# Designing a minibinder for a DUF6957 family protein

The target is a DUF6957 family protein from Pseudoalteromonas.

Target sequence: MKHNPFVASHFLLNGESVGLGCKDNSWHKLMRFCGELDPNLPVNVVKDWLWVNVKFDAVGQKFGPSYLIWSNNVIWSHDELPNVRSKLFVKCHKRCVFEAEDGFYILVGDGRLQDMRLIF

Starting binder: LPFYFRIRPGMSREALEATLDIVDTVLSSGEGVARYPGLSDEIQRALARAVAARGDEDLTERLRRIVEKYERRLARQ

In silico complex, binder last:
């Protein structure tokens, strides 16, 4: 997976995540919780995460919001990947378990919220 | 503060790569197809112009694959 410094730099310009994320010592319990919700969905545990709010704007039509998790700091993943980019948001549990269409993303510690608007 | 990407010829390669990553992610999602039906001709044309301005075969191929993936998902709707 290719690291894009422009994207990383731009996402660090936004504010902190208020009230999201779990403590370092909680994520093992949260992995069990994810297994109870849906044992067939893979689980990822990430730090320094970005909760990205994407909006598309094309010729007066606006689409969004769509939420994603991006992280380059993977504590644990089903595929042992060094980086993750989630598919689209389904639900957030306990303010720290981001359920996406492709799996669970347990958000450890502080992260950032990033609004992002693509204008075509 | 919101961050804005204007998709046009001459945008940086890094910004274009990020845009392609995001569009690919959204279109890989079942909800993405439902929320962005028809990846409008305007969005496709804007991406095509920006990619063509780079003259980069890798980015051109990446865009082609994104569009094909999207069209396959539409066909399954």
């Amino acid at each position: 997976m290719k690291h894009n410094p422009f994207v990383a730099s731009h996402f660090l310009l936004n504010g902190e995540s208020v009230g999201l994320g779990c403590k370092d010592n909680s994520w093992h319990k949260l992995m069990r919780f994810c297994g109870e919700l849906d044992p067939n969905l893979p689980v990822n545990v990430v730090k320094d995460w970005l909760w990205v709010n994407v909006k598309f704007d094309a010729v007066g039509q606006k689409f969004g919001p769509s939420y994603l998790i991006w992280s380059n700091n993977v504590i644990w993943s089903h595929d042992e990947l060094p980086n993750v980019r989630s598919k689209l948001f389904v639900k957030c549990h306990k303010r720290c378990v981001f359920e996406a269409e492709d799996g669970f993303y347990i958000l450890v510690g502080d992260g950032r919220l990033q609004d992002m608007r693509l204008i075509f | 503060l919101p961050f804005y990407f204007r998709i046009r010829p001459g945008m940086s390669r890094e910004a274009l790569e990020a845009t392609l990553d995001i569009v690919d992610t959204v279109l890989s999602s079942g909800e993405g197809v439902a929320r962005y039906p028809g990846l409008s001709d305007e969005i496709q044309r804007a991406l095509a112009r920006a990619v063509a301005a780079r003259g980069d075969e890798d980015l051109t191929e990446r865009l082609r694959r994104i569009v094909e993936k999207y069209e396959r998902r539409l066909a399954r709707q």

All structures here are models, and the effects on binding are estimates that no experiment has tested.

## The binder's strand and the region around its first helix

The first mutant changes serine 28 to glutamate and serine 29 to tyrosine, where the binder's first helix ends, and it underperforms in silico. Glu28 only grazes the target's Lys87. Tyr29 lies against Lys87, Leu88 and Glu101, but the hydrogen bonds from the binder's Ser29 and Gly30 to Glu101 disappear. Added bulk may not repay those polar contacts.

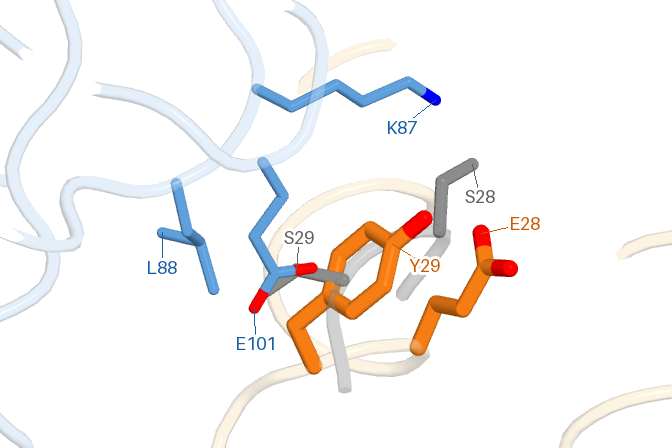
Serine 28 to glutamate and serine 29 to tyrosine near the target's Lys87, Leu88 and Glu101, with old side chains gray, new ones orange and target residues blue. Throughout, dashed lines are the polar contacts of just the one model drawn; some don't hold up in repeat predictions, and the text doesn't count them.

Phenylalanine 3 to leucine, in the strand, together with glutamate 31 to arginine, in the second helix, outperforms the starting binder in silico and becomes the parent sequence. Leu3 keeps the backbone hydrogen bonds to the target's Asp115 and Arg117, while its packing shifts from His10 to Phe11 and Gln114. Arg31 replaces a like charge near the target's Glu101 with a salt bridge. Either mutation could supply the gain.

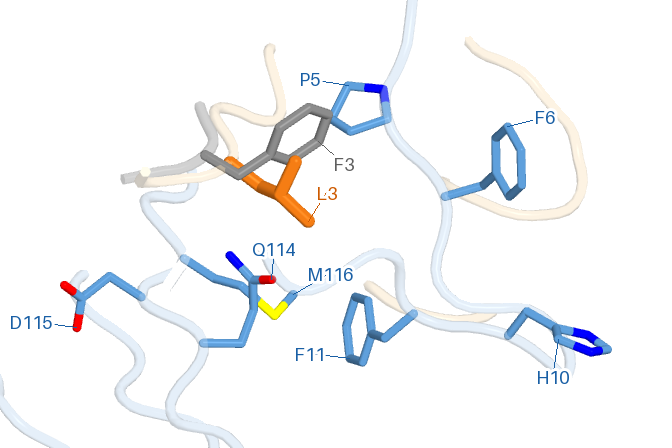
Phenylalanine 3 to leucine beside the target's His10, Phe11 and Gln114.

Next come tyrosine 4 to glutamate in the strand, alanine 18 to leucine in the first helix and proline 37 to glycine in a loop. Together they are predicted to stabilize the complex, and all are carried forward. Glu4 retains tyrosine's packing on the target's Arg117 and Ile119 and adds a salt bridge to Arg117. Leu18 extends its hydrophobic reach beyond the target's Val7 to Trp70, while position 37 makes no lasting contact. The binder's Asp21 also pairs with the target's Arg85.

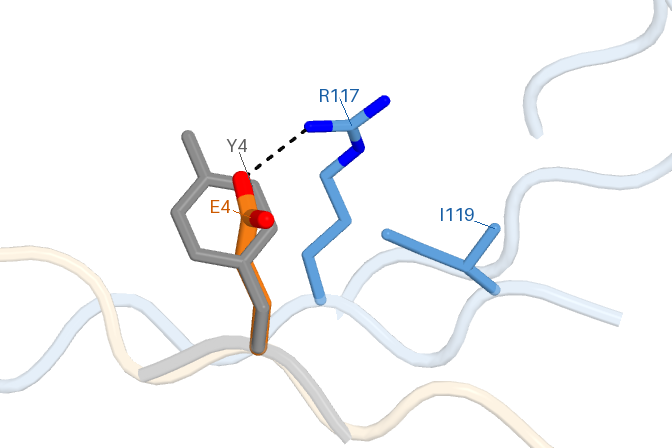
Tyrosine 4 to glutamate beside the target's Arg117 and Ile119.

Combining arginine 6 to leucine, isoleucine 7 to tryptophan and leucine 18 to glutamate is predicted to be severely damaging. The model cannot place this binder reliably, so there are no new contacts to read. Plausibly, tryptophan crowds the space by the target's Ile119 and Phe120 at the strand's end, or glutamate's charge is unwelcome against Val7 and Trp70.

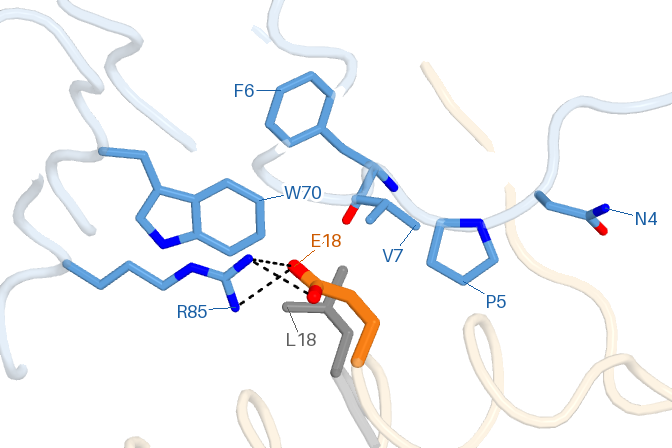
Leucine 18 to glutamate with the target's Phe6, Val7, Trp70 and Arg85.

Two loop mutations, proline 2 to alanine and serine 29 to phenylalanine, are predicted to be tolerated, with no clear change, so the parent sequence stays. Ala2 settles against the target's Asp115. Phe29 trades serine's contacts with the target's Leu88 and Glu101 for packing on Lys87, which suggests that the serine's hydrogen bond is not indispensable.

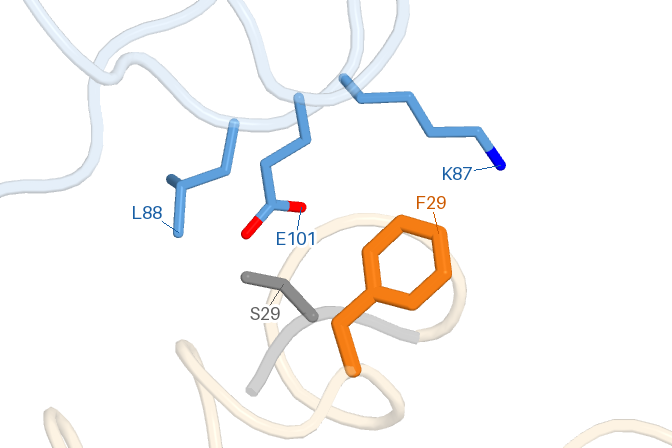
Serine 29 to phenylalanine near the target's Lys87, Leu88 and Glu101.

## The helices facing the target's Phe6, Phe56 and Phe120

With leucine 18 to methionine and, in the third helix, isoleucine 43 to aspartate, the mutant underperforms in silico. Met18 still reaches the target's Trp70, swapping Val7 for Phe6 and Met116. Asp43 loses the target's Phe56, and the binder's Ala46 and Leu47 leave Phe120. A short, charged side chain is probably a poor partner for these aromatic rings.

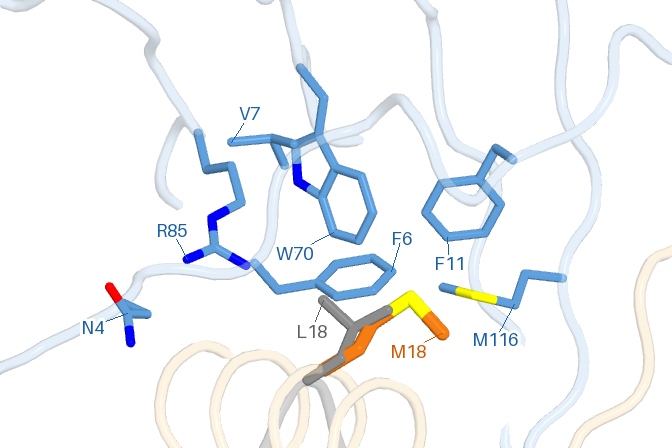
Leucine 18 to methionine among the target's Phe6, Val7, Trp70 and Met116.

Isoleucine 7 to alanine, threonine 25 to aspartate and isoleucine 43 to glutamate are jointly predicted to destabilize the complex greatly. Asp25, in the first helix, gains salt bridges to the target's Arg85 and Lys87. However, Ala7 no longer packs on the target's Ile119, and Glu43 abandons Phe56 while hydrogen bonding to the Ala58 backbone. The lost hydrophobic packing may outweigh the new charge pairs.

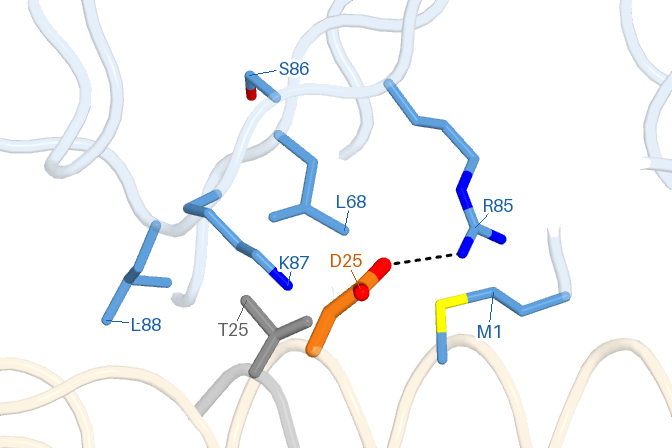
Threonine 25 to aspartate beside the target's Arg85 and Lys87.

A mutant with leucine 3 to phenylalanine, arginine 31 to valine and isoleucine 43 to leucine is predicted to be damaging. Phe3 moves from the target's Gln114 back to His10. Val31 touches the target's Leu88 and Glu101 but cannot form a salt bridge. Leu43 keeps both of isoleucine's aromatic partners, although the binder's Ala46 loses Phe120. The cost cannot be assigned to any one mutation.

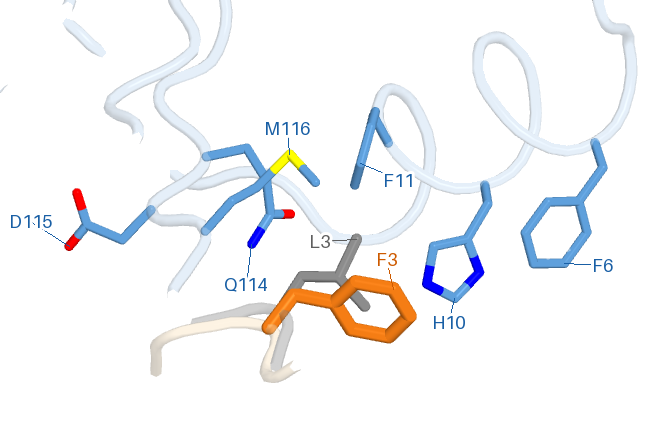
Leucine 3 to phenylalanine beside the target's His10, Phe11 and Gln114.

Glutamate 14 to arginine in the first helix, paired with glutamate 42 to proline in the third, is predicted to be advantageous and gives the new parent sequence. Arg14 rests on the target's Phe6, which glutamate only brushed, and arginine is well suited to lying against an aromatic ring. Pro42 keeps the contact with the target's Val59 and may steady the start of its helix. Their separate contributions are unknown.

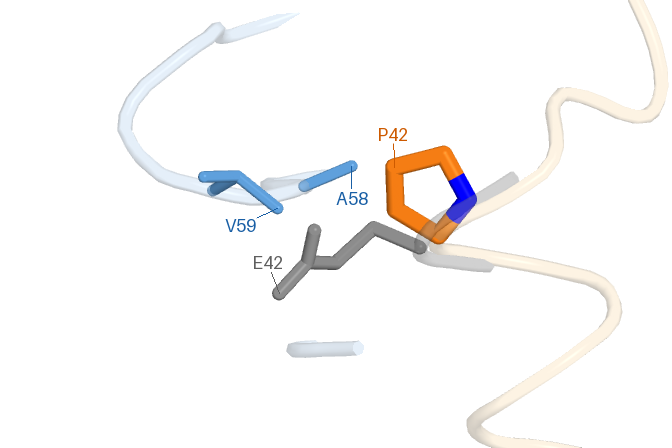
Glutamate 42 to proline next to the target's Ala58 and Val59.

Changing arginine 6 to serine and isoleucine 43 to methionine is predicted to destabilize the complex. Little Ser6 scarcely reaches the target's Ile119, where arginine's long chain packs. Met43 adds the target's Ala58 and Phe63 to Phe56 and Phe120, but the binder's Tyr36 loses Phe56. A longer reach may come at a neighbor's expense.

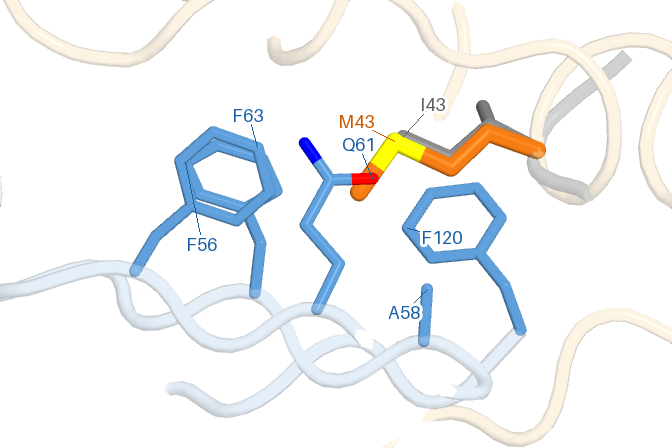
Isoleucine 43 to methionine among the target's Phe56, Ala58, Phe63 and Phe120.

Arginine 14 to glutamate with glutamate 71 to arginine also underperforms in silico. Position 71, in the fourth helix, has no lasting target contact in either form, and Glu14 still meets the target's Phe6. The binder's Ile43 does lose the target's Phe56, but the local contacts offer little explanation.

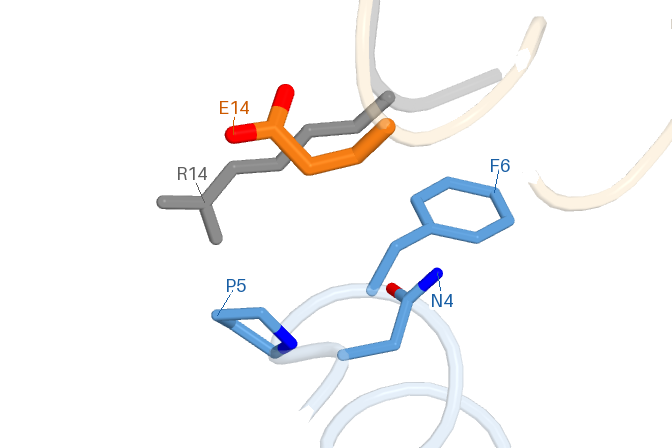
Arginine 14 to glutamate near the target's Asn4, Pro5 and Phe6.

## The second helix, the following loop and their neighbors

Tyrosine 36 to isoleucine, in the second helix, plus isoleucine 43 to methionine is predicted to be damaging. Tyr36 hydrogen bonds to the backbone of the target's Val54 and Ser66 and packs broadly around them. Ile36, with no ring or hydroxyl, keeps only Phe56 and Phe63. Met43 again reaches the target's Ala58, while the binder's Val23 loses Phe120.

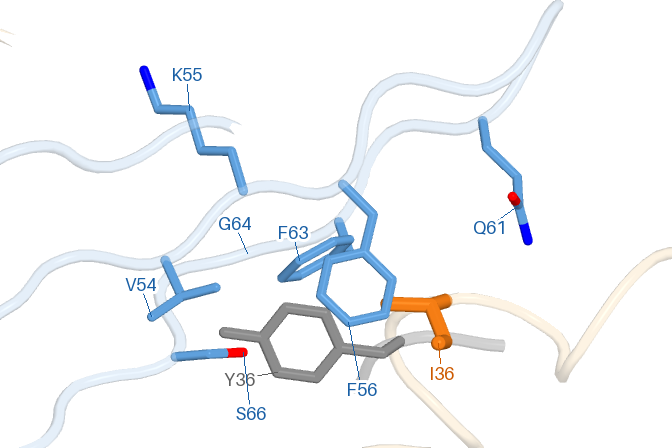
Tyrosine 36 to isoleucine among the target's Val54, Phe56, Phe63 and Ser66.

The combination of arginine 14 to glutamate, glycine 38 to tyrosine and isoleucine 43 to methionine underperforms the parent sequence in silico. Tyr38 gives a previously unengaged loop position a backbone hydrogen bond to the target's Gln61. Against that, Glu14 only skims the target's Phe6, and the binder's Val23 and Pro42 lose Phe120 and Val59, respectively.

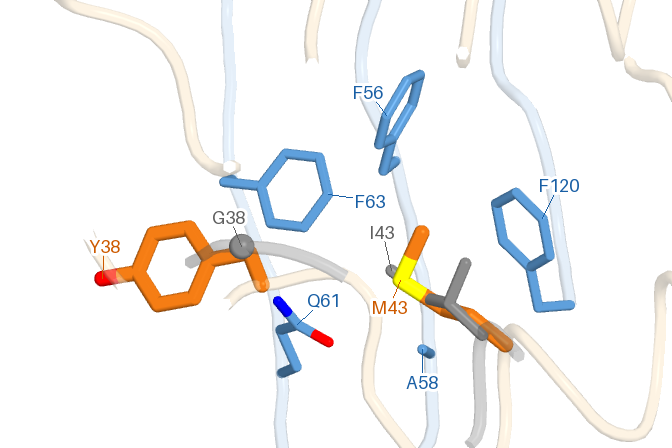
Glycine 38 to tyrosine and isoleucine 43 to methionine near the target's Phe56, Gln61, Phe63 and Phe120.

On their own, glycine 38 to tyrosine and isoleucine 43 to methionine are predicted to destabilize the complex severely. Tyr38 now hardly meets the target's Gln61 and Phe63, and Val23 again parts from the target's Phe120. The contacts do not explain the size of the drop. This mutant keeps Arg14 yet falls further than the previous one, so arginine's value may depend on context.

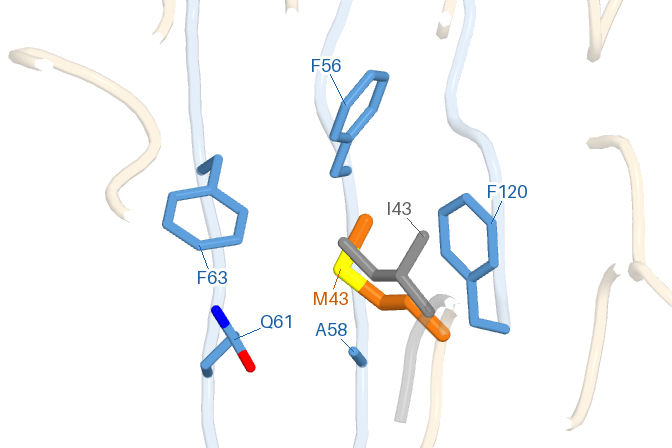
Isoleucine 43 to methionine with the target's Phe56, Ala58, Gln61, Phe63 and Phe120.

Threonine 25 to valine with isoleucine 43 to methionine is predicted to be damaging. Valine resembles threonine in shape but lacks its hydroxyl, and it keeps the target's Lys87 while losing Leu68. Met43 is once more accompanied by Val23 leaving the target's Phe120, hinting that it disturbs the packing around that ring.

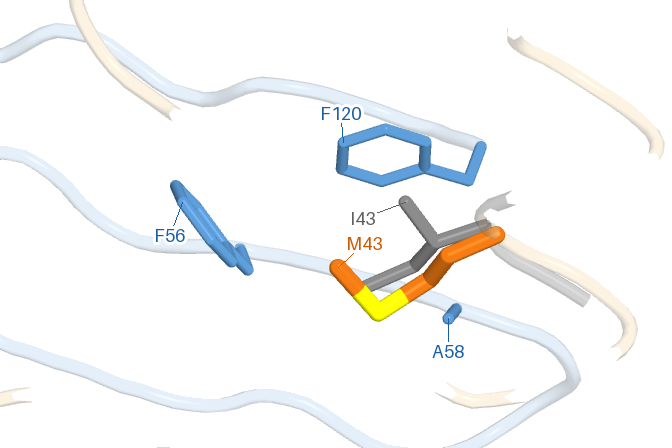
Isoleucine 43 to methionine beside the target's Phe56, Ala58 and Phe120.

Bringing together threonine 25 to valine, glycine 38 to tyrosine and isoleucine 43 to methionine yields a mutant that underperforms in silico. The losses at the target's Leu68 and Phe120 recur, and Tyr38 contributes only glancing contacts. The binder's Tyr36 shifts from the target's Phe56 toward Pro65 and Leu88, apparently without compensating.

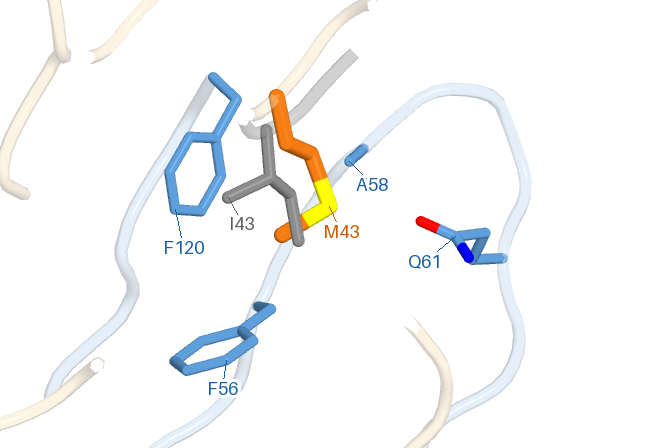
Isoleucine 43 to methionine near the target's Phe56, Ala58, Gln61 and Phe120.

Arginine 14 to glutamate and glycine 38 to tyrosine are predicted to destabilize the complex. Glu14 stays on the target's Phe6 and gains a backbone hydrogen bond to Asn4. Tyr38 finds no steady partner, and the binder's Arg35 loses its hydrogen bond to the target's Pro65 backbone. This loop may benefit from glycine's flexibility.

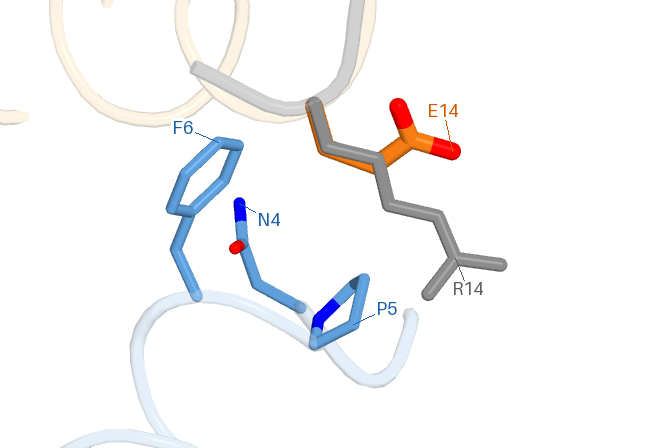
Arginine 14 to glutamate alongside the target's Asn4, Pro5 and Phe6.

In the first helix, arginine 14 to methionine with leucine 18 to methionine underperforms in silico. Met18 keeps the target's Trp70 and adds Met116, but Met14 lets go of Phe6. That lost contact is a possible cause, although neither mutation is tested alone.

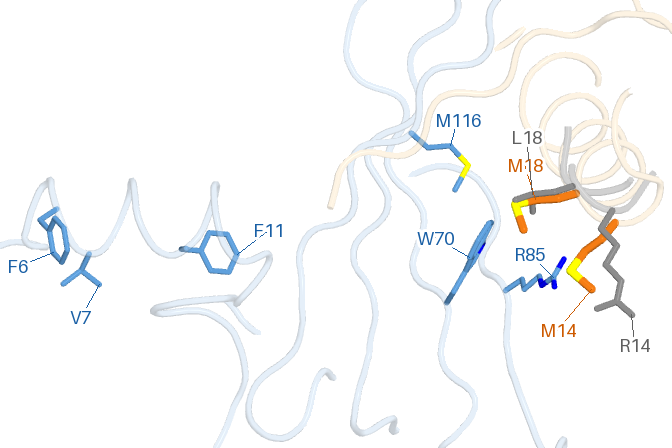
Arginine 14 to methionine and leucine 18 to methionine near the target's Phe6, Trp70 and Met116.

## The whole interface

The best design carries Leu3, Glu4, Arg14, Leu18, Arg31, Gly37 and Pro42. It greatly outperforms the starting binder in silico, and its interface is modeled with confidence.

Final binder: LPLEFRIRPGMSRRALELTLDIVDTVLSSGRGVARYGGLSDPIQRALARAVAARGDEDLTERLRRIVEKYERRLARQ

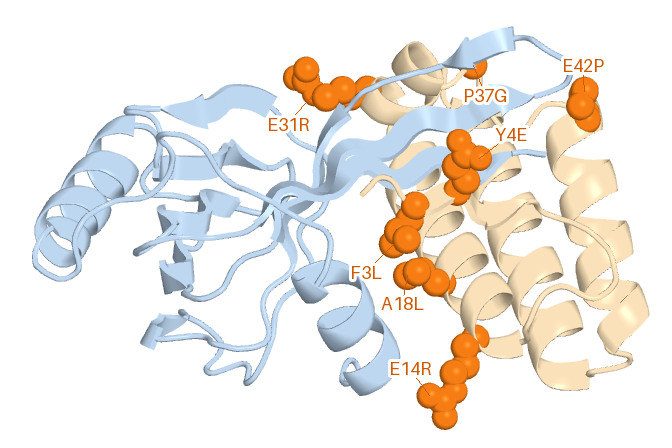
The final complex, with the target pale blue, the binder pale orange and side chains that differ from the start shown as orange spheres.

Because mutations always come in groups, preferences at single positions are inferences. The predictions favor a strand whose backbone, at binder positions 3, 5 and 7, pairs with the target's Asp115, Arg117 and Ile119. Its side chains supply hydrophobic packing through Leu3, Phe5 and Ile7, a long chain at position 6, and an acid at position 4 opposite Arg117.

On the helices, they favor hydrophobic residues against the target's aromatic rings: Leu18 and Ile22 on Trp70, Val26 and Ile43 on Phe56, and Val23, Ile43, Ala46 and Leu47 on Phe120. Tyr36 provides both a ring and hydrogen bonds. Around these, Arg14 meets the target's Phe6, Asp21 pairs with Arg85, and Pro42 rests on Val59. Arg31 enters with a salt bridge to the target's Glu101, though in the final model it packs on Leu88 and Val90.

The predictions discourage acids at binder positions 18 and 43, a much larger or smaller residue at 7, loss of the tyrosine at 36, and tyrosine at 38. Every mutant that replaces Ile43 underperforms in silico, even with leucine or methionine, so the models favor preserving the existing hydrophobic fit over simply reaching more of the target.